User: The target is the putative membrane protein insertion efficiency factor from Phenylobacterium zucineum.

Target sequence: MNLYESCVRGALRAYKLTLSPLIGRQCRFFPTCSEYAAEALIGHGPVRGSWLTVRRLCRCHPWGPSGWDPPPPPRRKGAKWTCET

Starting antibody Fv: VH: QVQLVESGGGVVRPGRSLRLSCAASGFTLRYYGMNWVRQAPGKGLEWVAYISPYIGTKYYRDSVKGRFTISRDDSKNTLYLQMNSLRTEDTAVYYCAREDAFYIDEDYYADAMAVWGLGTTVTVSS VL: DIVMTQSPLSLSVTPGEPASISCRSSQSLVHYNGYNLLDWYLQKPGHSPQLLIYLASYRLSGVPDRFSGSGSGTEYTLKISRVEAEDVGVYYCMQHFEPPFTFGQGTKLEIK

In silico complex, binder last:
């Protein structure tokens, strides 16, 4: 685990222990925005991970949608394209 | 070849503990969401737990929350289910399953449990 | 928790004839992008479950095209255009909309 991944994990832990209880359970998605951000930043790196996180935050509001919404896999790892409909 | 092999099942008395293992080969476990799914004898499938890629965000069914812990060891490429305070209703065949991602378009992909293990049997009886 | 209800629970079909299995959810499974987060699995006798259909209507690679899925919202259907002997087993729908993920009770398909 490189320094970048360790920092992202540490920031998520710090958020979960300090700010998360204070802000409450505002996110209607699974995983939560902070968990999404950590997964996206580790899986996609800082540039694309940050872009995915911003797009997720735009969806995450009290009147917004809910449900299963994890970050996509990096295209080089585990991703598959479908041709079916 | 991509393969999942469960182990660690057995016969135990209520209140005891077991740890199930799911050895992954042909792929790197940390890149995928992973599930445990169980099936009681003569019954249907029942989802148990999930762990996310990389950071390991975890979800559990309510009946096992606080008793079961899903985890993984990336160095051994192995998924675990620690089962504590076992009850007779936990008797089942336990499967591990890998979430695969399927892109529908540039903006959306689906997750689905496309790769399953062979299962390991846990029997909890007095 | 989202309750998944399958109908029928048992189905006996003459080879070559169609079969239809329905699945109803206690709440909508529609994702914000319009896709339905409903998967179909088959468990053949003595085997692990296998994925057939994801997102209600997308067939996994290698699944014969006689299998098709349809439906939206809270009602979903799996159809087999011509049942073959290898299709025997128990079919499950599963909602993938939110944890805890839940399966239907299963539909046992048998050959007459």
């Amino acid at each position: 685990m490189n320094l970048y991944e360790s920092c992202v994990r540490g920031a998520l832990r710090a958020y979960k222990l300090t700010l998360s209880p204070l802000i409450g359970r505002q996110c209607r998605f699974f995983p939560t925005c902070s968990e999404y951000a950590a997964e996206a930043l580790i899986g996609h790196g800082p540039v694309r991970g940050s872009w995915l996180t911003v797009r997720r935050l735009c969806r995450c509001h009290p009147w917004g949608p809910s449900g299963w919404d994890p970050p996509p896999p990096p295209r080089r790892k585990g991703a598959k394209w479908t041709c079916e409909t | 070849q991509v393969q999942l092999v469960e182990s660690g099942g057995g016969v135990v008395r209520p209140g005891r503990s077991l740890r199930l293992s799911c050895a992954a080969s042909g792929f790197t476990l940390r890149y995928y969401g992973m599930n445990w799914v169980r099936q009681a004898p003569g019954k249907g499938l029942e989802w148990v737990a999930y762990i996310s890629p990389y950071i390991g965000t975890k979800y559990y069914r309510d009946s096992v929350k606080g008793r079961f812990t899903i985890s993984r060891d990336d160095s051994k490429n192995t998924l675990y289910l620690q089962m504590n305070s076992l009850r007779t209703e936990d008797t089942a065949v336990y499967y591990c399953a890998r979430e695969d991602a399927f892109y529908i378009d540039e903006d959306y992909y689906a997750d689905a449990m496309a790769v399953w293990g062979l299962g390991t049997t846990v029997t909890v009886s007095s | 928790d989202i309750v998944m209800t399958q109908s029928p629970l048992s189905l006996s079909v003459t080879p070559g004839e169609p079969a239809s299995i329905s699945c109803r959810s206690s709440q909508s499974l529609v994702h914000y992008n319009g896709y339905n987060l409903l998967d179909w699995y088959l468990q053949k006798p003595g085997h692990s479950p296998q994925l057939l259909i994801y997102l209600a209507s997308y067939r996994l690679s290698g699944v014969p095209d006689r299998f098709s899925g349809s439906g939206s919202g809270t009602e979903y259907t799996l159809k087999i255009s011509r049942v073959e002997a290898e299709d025997v087993g128990v079919y499950y729908c599963m909602q993938h909309f939110e944890p805890p993920f839940t399966f239907g009770q299963g539909t046992k398909l048998e050959i007459k």

Advisor: The structures and binding effects described here are computed predictions, not measurements.

User: With each chain numbered sequentially, what does heavy-chain Asp105Met do?

Advisor: Predicted binding is essentially unchanged. This CDR-H3 aspartate has no stable contact with the target, and methionine only grazes target Trp81, so the added hydrophobic surface probably finds little to cover. The starting design remains the template.

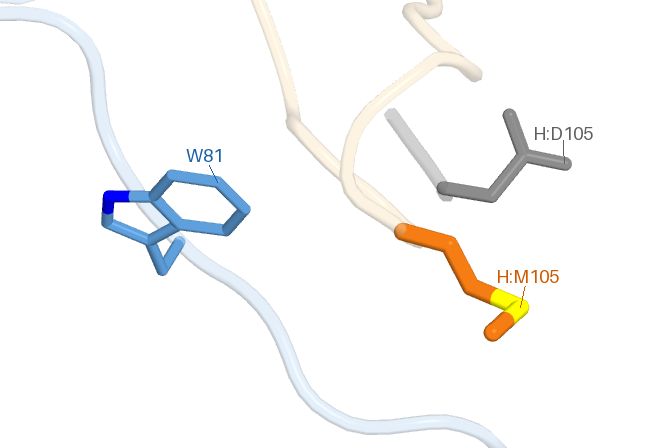
Heavy-chain Asp105Met beside target Trp81, with the old side chain in gray, the new one in orange and target residues in blue. Dashes in these pictures mark polar contacts in a single prediction; some don't hold up in repeat predictions, and the text doesn't count them.

User: What about heavy-chain Asp107Gln and Asp111Met with light-chain Phe101Trp?

Advisor: The predicted effect is neutral, and the template stays. In CDR-H3, Gln107 gives up a faint contact with target Arg55, and Met111 loses the aspartate's hydrogen bond to target Trp68. In CDR-L3, tryptophan lies against Trp68 as phenylalanine does.

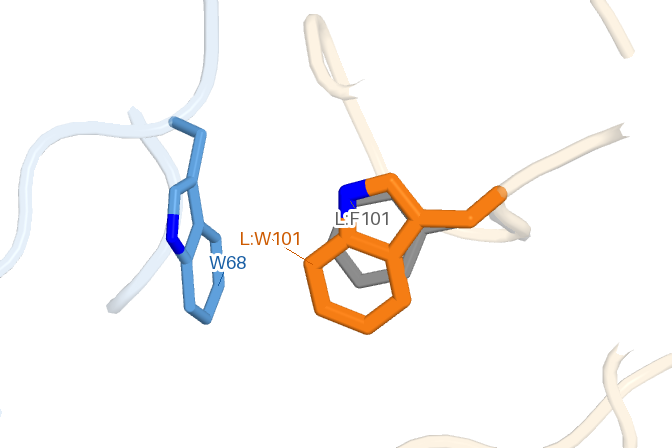
Light-chain Phe101Trp, one of this mutant's three mutations, with target Trp68.

User: And light-chain Phe101Trp alone?

Advisor: Predicted binding is again unchanged, so Phe101 stays. Both aromatic side chains meet target Trp68, and the larger ring system apparently adds nothing useful.

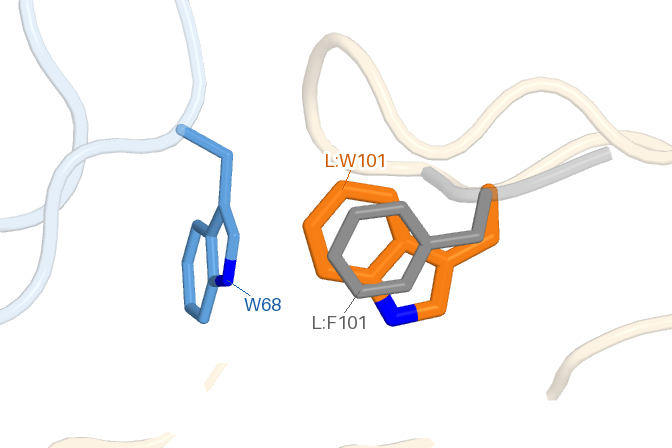
Light-chain Phe101Trp next to target Trp68.

User: How does heavy-chain Thr57Ile fare?

Advisor: It is predicted to weaken binding and is set aside. Either CDR-H2 residue rests against target Glu35. Isoleucine replaces a hydroxyl with hydrocarbon bulk, which may suit that charged neighbor less well.

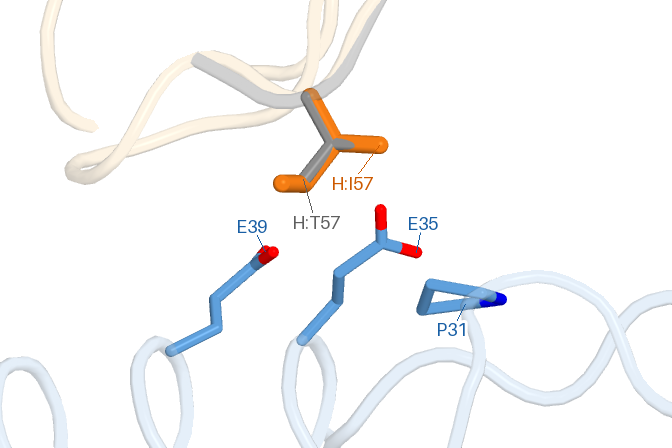
Heavy-chain Thr57Ile with target Pro31, Glu35 and Glu39.

User: What happens with light-chain Phe97Ser?

Advisor: Predicted binding is reduced, so the template keeps Phe97. The backbone hydrogen bond from this CDR-L3 position to target Trp68 survives, but packing against target Ser66 and Gly67 disappears. Heavy-chain Asp111 and light-chain His31 also lose their hydrogen bonds to Trp68, suggesting a looser hold on this target loop.

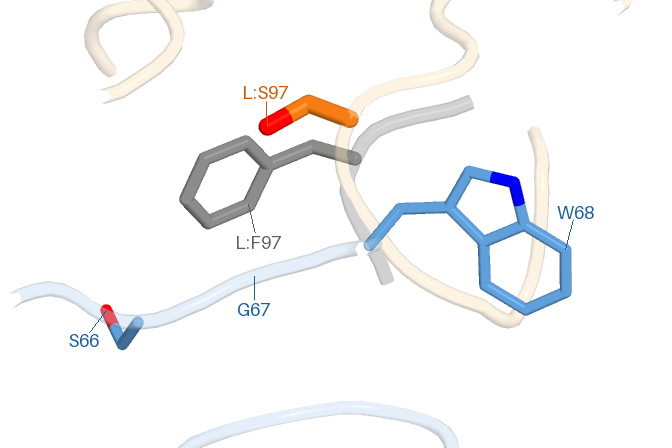
Light-chain Phe97Ser with target Ser66, Gly67 and Trp68.

User: What does light-chain His31Phe do?

Advisor: Predicted binding is improved, and this mutant becomes the template. The CDR-L1 histidine hydrogen-bonds to the backbone of target Trp68, whereas phenylalanine spreads across target Phe29, Gly67, Trp68 and Asp69. Broad contact from a nonpolar ring seems to outweigh losing both that bond and one between light-chain Tyr32 and target Arg59.

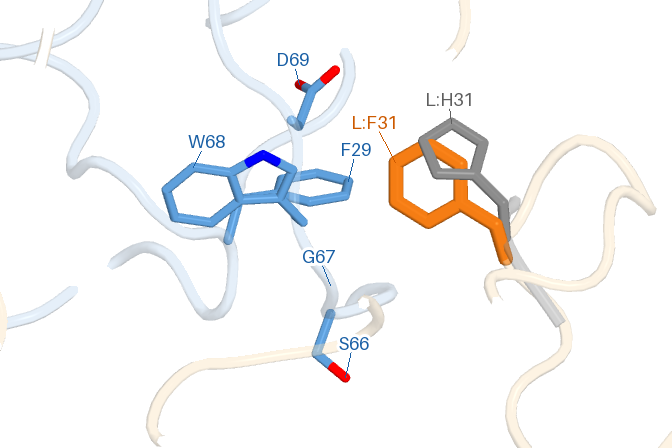
Light-chain His31Phe with target Phe29 and Ser66 through Asp69.

User: And heavy-chain Asp111Tyr?

Advisor: The predicted effect is positive, so Tyr111 joins the template. Aspartate offers a hydrogen bond to target Trp68; tyrosine packs against target Trp68 and Pro70 and hydrogen-bonds to the backbone of target Pro71. Heavy-chain Glu99 now contacts and hydrogen-bonds to Trp68, although heavy-chain Tyr103 and Tyr109 lose bonds to the target backbone. The likely gain is a ring that covers tryptophan and proline surfaces while Trp68 still has a polar partner.

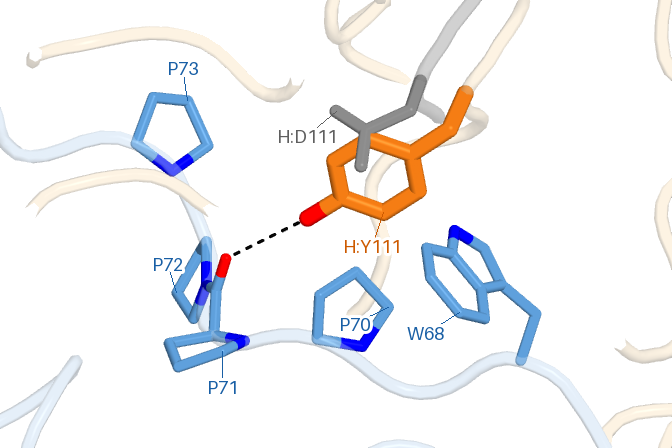
Heavy-chain Asp111Tyr with target Trp68 and Pro70 through Pro73.

User: What comes of combining light-chain Phe31Asn, Leu37Ile and Phe101Tyr?

Advisor: Predicted binding is greatly reduced, and the mutant is dropped. In the template, all three positions touch target Trp68, Leu37 only lightly. The mutant cannot be placed reliably on the target, so its contacts are unknown. Losing the Phe31 ring is a plausible cause, but the three mutations cannot be separated.

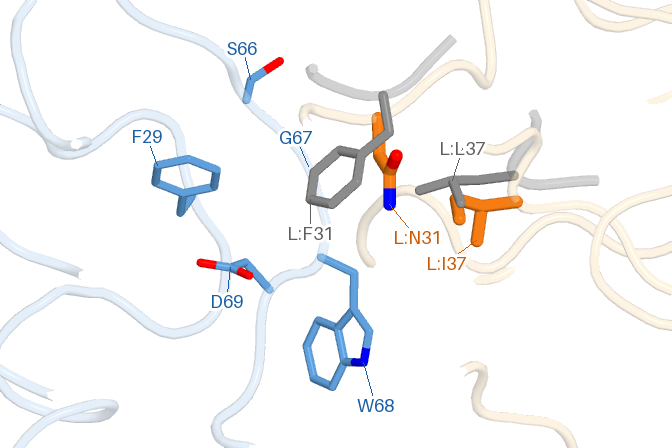
Light-chain Phe31Asn and Leu37Ile with target Phe29 and Ser66 through Asp69.

User: How about heavy-chain Tyr50Gln and Tyr109Met with light-chain Phe31Met?

Advisor: The predicted effect is strongly negative, so none is kept. Light-chain Met31 retains only target Gly67 from the patch that phenylalanine covers. Heavy-chain Gln50 still meets target Trp68, while Met109 keeps target Pro73 and trades Pro72 for Trp81. The heavy-chain Glu99 bond to Trp68 also goes. Removing three rings probably spoils the fit, though no single mutation can be blamed.

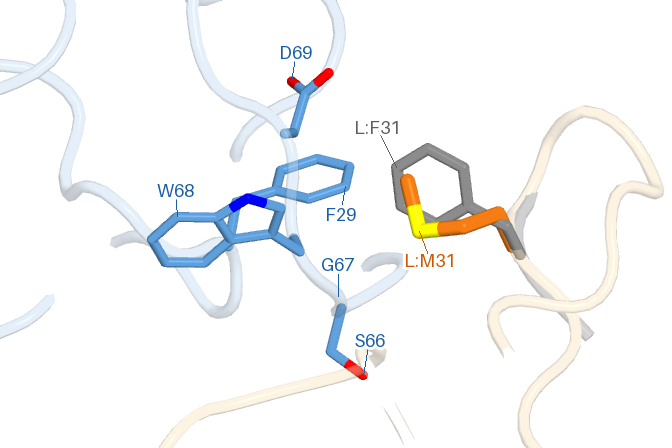
Light-chain Phe31Met with target Phe29 and Ser66 through Asp69.

User: What if light-chain Phe31His restores the original residue?

Advisor: The reversal is predicted to weaken binding, so Phe31 stays. Histidine merely brushes target Trp68 and Asp69, giving up target Phe29, Ser66 and Gly67. This supports the value of phenylalanine's packing even with heavy-chain Tyr111 present.

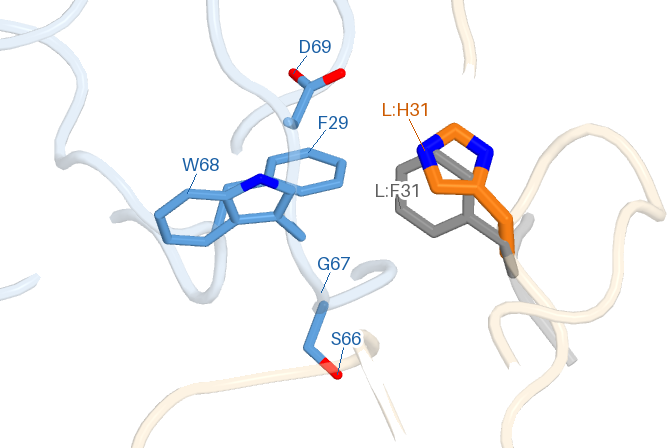
Light-chain Phe31His with target Phe29 and Ser66 through Asp69.

User: What does heavy-chain Arg30Ser do?

Advisor: Predicted binding stays about level, and the template is retained. This CDR-H1 arginine forms a salt bridge with target Glu5 but also sits near the positive charge of target Arg9. Serine engages neither, so removing an attraction and a repulsion together may roughly cancel out.

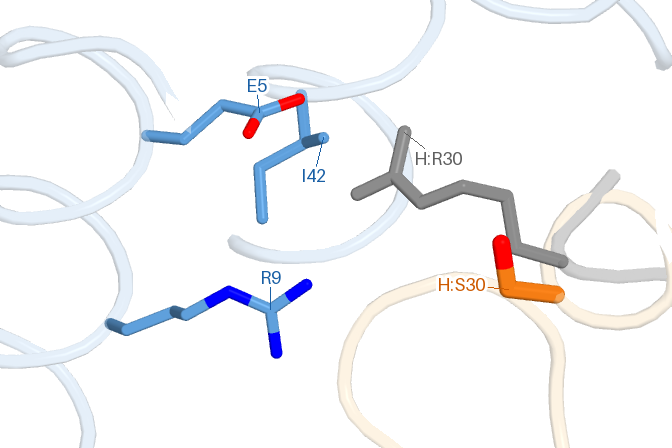
Heavy-chain Arg30Ser with target Glu5, Arg9 and Ile42.

User: And heavy-chain Arg30Tyr, Pro53Val and Tyr109His together?

Advisor: They are predicted to strengthen binding slightly, and all three enter the template. Tyr30 hydrogen-bonds to both target Glu5 and Arg9, as an uncharged hydroxyl can donate and accept. Val53 preserves the contact with target Glu39, and His109 those with target Pro72 and Pro73. Heavy-chain Ser52 also gains a hydrogen bond to Glu39. Relieving the charge repulsion may help, but the credit belongs to the set.

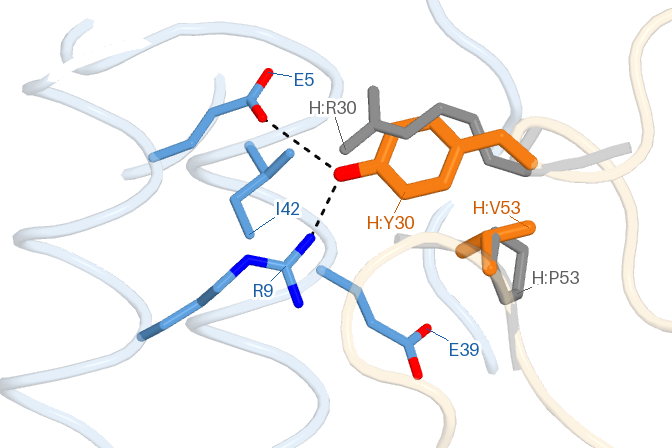
Heavy-chain Arg30Tyr and Pro53Val with target Glu5, Arg9, Glu39 and Ile42.

User: What about heavy-chain Tyr31Ile and His109Val with light-chain Phe97Asn?

Advisor: Predicted binding is effectively unchanged, so they are not adopted. Heavy-chain Ile31 gains contacts with target Lys77 and Trp81, while Val109 keeps target Pro72 but loses Pro73. Light-chain Asn97, like serine there, holds the backbone bond to target Trp68 without packing against Ser66 and Gly67. Gains may offset losses, so Asn97 is not necessarily harmless alone.

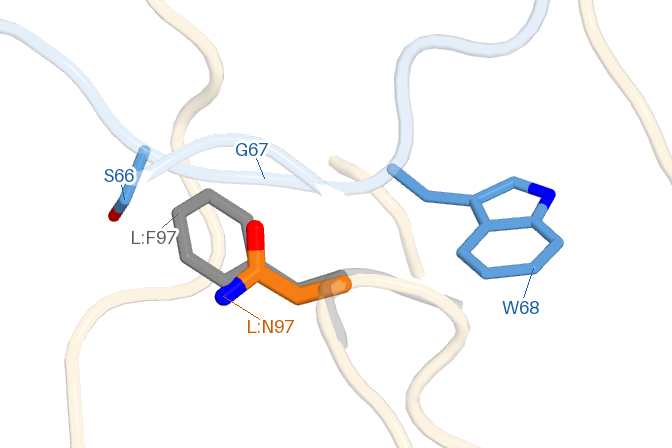
Light-chain Phe97Asn with target Ser66, Gly67 and Trp68.

User: How does heavy-chain Thr57Arg turn out?

Advisor: The predicted effect is probably negative, and Thr57 stays. Arginine still meets target Glu35, reaches target Pro31 and adds a salt bridge with target Glu39, while heavy-chain Glu99 stops packing against target Trp68. These contacts do not clearly explain the outcome.

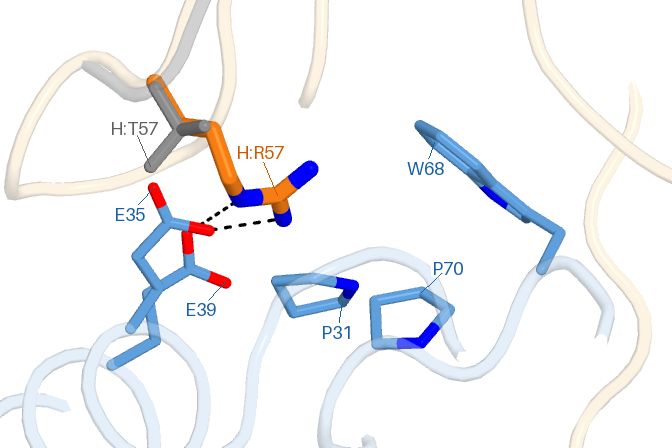
Heavy-chain Thr57Arg with target Pro31, Glu35, Glu39, Trp68 and Pro70.

User: What happens with light-chain Phe31Trp?

Advisor: It is predicted to weaken binding sharply and is discarded. Tryptophan touches the same target residues as phenylalanine, Phe29 and Ser66 through Asp69, so its contacts alone do not account for the drop. Heavy-chain Glu99 loses its packing against target Trp68, hinting that the bulkier ring may shift the loop.

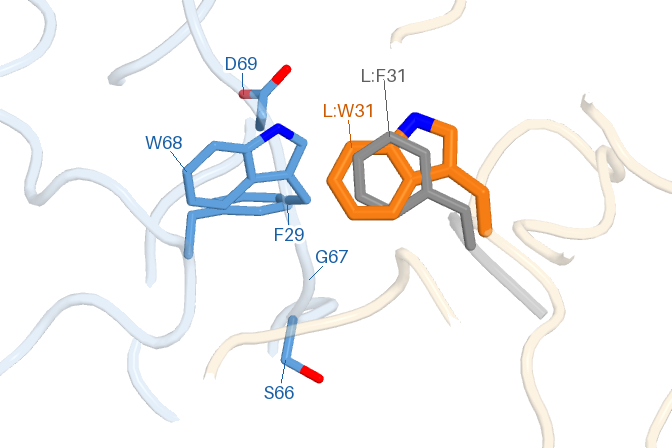
Light-chain Phe31Trp with target Phe29 and Ser66 through Asp69.

User: And heavy-chain Tyr59Val and Ala101Trp with light-chain Phe101Thr?

Advisor: Predicted binding is reduced, leaving the template as it is. Heavy-chain Trp101 keeps alanine's contact with target Pro73 and adds packing and hydrogen bonds along the target's tail, between Lys80 and Cys83. However, heavy-chain Val59 keeps target Phe30 but loses Trp68, and light-chain Thr101 hardly reaches that tryptophan. Heavy-chain Glu99 and Tyr111 stop packing against it too. The tail contacts apparently cannot make up for uncovering Trp68.

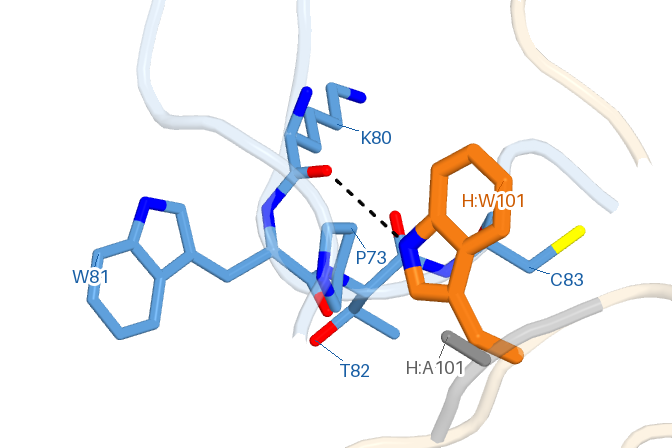
Heavy-chain Ala101Trp with target Pro73 and Lys80 through Cys83.

User: What about heavy-chain Thr28Leu and Thr57Ala with light-chain Glu98Leu?

Advisor: This combination has a negative predicted effect and is not carried forward. Heavy-chain Leu28 adds only a glancing contact with target Lys80, and Ala57 stays against target Glu35 without a hydroxyl. Light-chain Leu98 keeps target Phe30 and adds Gly67. Heavy-chain Glu99 and Tyr111 again lose packing against target Trp68, which may contribute, though the responsible mutation is unclear.

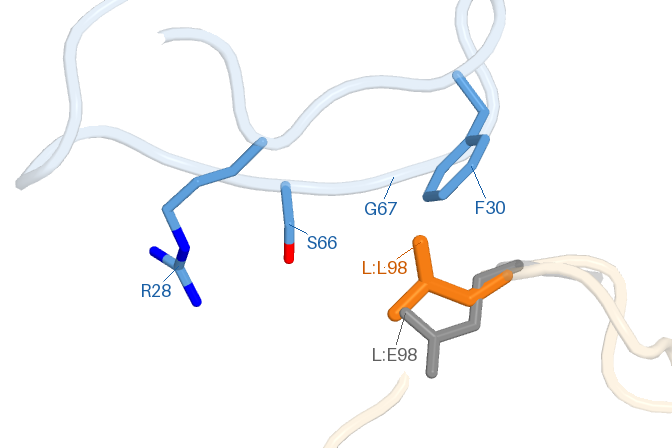
Light-chain Glu98Leu with target Arg28, Phe30, Ser66 and Gly67.

User: What does heavy-chain Tyr54Leu do?

Advisor: Predicted binding is reduced, so Tyr54 stays in CDR-H2. Leucine keeps the backbone hydrogen bond to target Arg9 and contacts with target Glu39 and Ile42, but exchanges Gly43 for Pro74. Hydrogen bonds from heavy-chain Tyr30 to target Glu5 and heavy-chain Ser52 to Glu39 vanish, suggesting that the ring helps seat its neighbors against the target's helices.

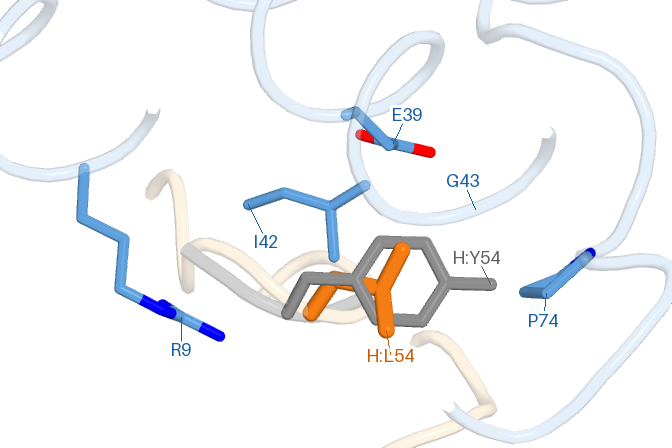
Heavy-chain Tyr54Leu with target Arg9, Glu39, Ile42, Gly43 and Pro74.

User: Which design is best overall?

Advisor: It is the template carrying light-chain His31Phe and heavy-chain Arg30Tyr, Pro53Val, Tyr109His and Asp111Tyr. Its predicted binding is greatly improved over the start, with moderate confidence in the modelled interface.

Final sequence: VH: QVQLVESGGGVVRPGRSLRLSCAASGFTLYYYGMNWVRQAPGKGLEWVAYISVYIGTKYYRDSVKGRFTISRDDSKNTLYLQMNSLRTEDTAVYYCAREDAFYIDEDYHAYAMAVWGLGTTVTVSS VL: DIVMTQSPLSLSVTPGEPASISCRSSQSLVFYNGYNLLDWYLQKPGHSPQLLIYLASYRLSGVPDRFSGSGSGTEYTLKISRVEAEDVGVYYCMQHFEPPFTFGQGTKLEIK

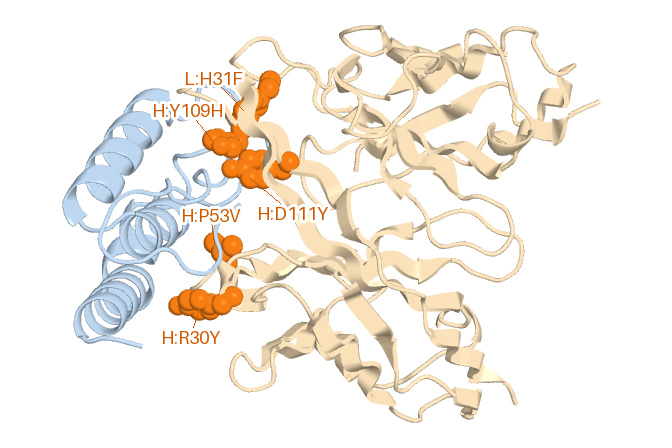
The final complex, with the target in pale blue, the binder in pale orange and side chains that differ from the start as orange spheres.

User: What does this target want from a binder?

Advisor: The predictions favor enclosing target Trp68 and its loop with well-fitted aromatic rings. The clearest gains come from light-chain Phe31, which outperforms both histidine and tryptophan, and heavy-chain Tyr111, which combines packing with hydrogen bonds to the target backbone. Heavy-chain Tyr50, Tyr59 and Glu99 and light-chain Phe97 and Phe101 also surround this site, with tryptophan tolerated at the last position.

Against the target's helices, the predictions favor an aromatic Tyr54 and a small, polar Thr57 in the heavy chain. An uncharged hydrogen-bonding residue at heavy-chain position 30 may suit target Glu5 and Arg9, though that evidence comes from a combined mutant.

They disfavor stripping rings from around target Trp68, or enlarging light-chain position 31 or heavy-chain position 57. Extra contacts with the target's tail bring no dependable predicted benefit, especially when packing around Trp68 is lost.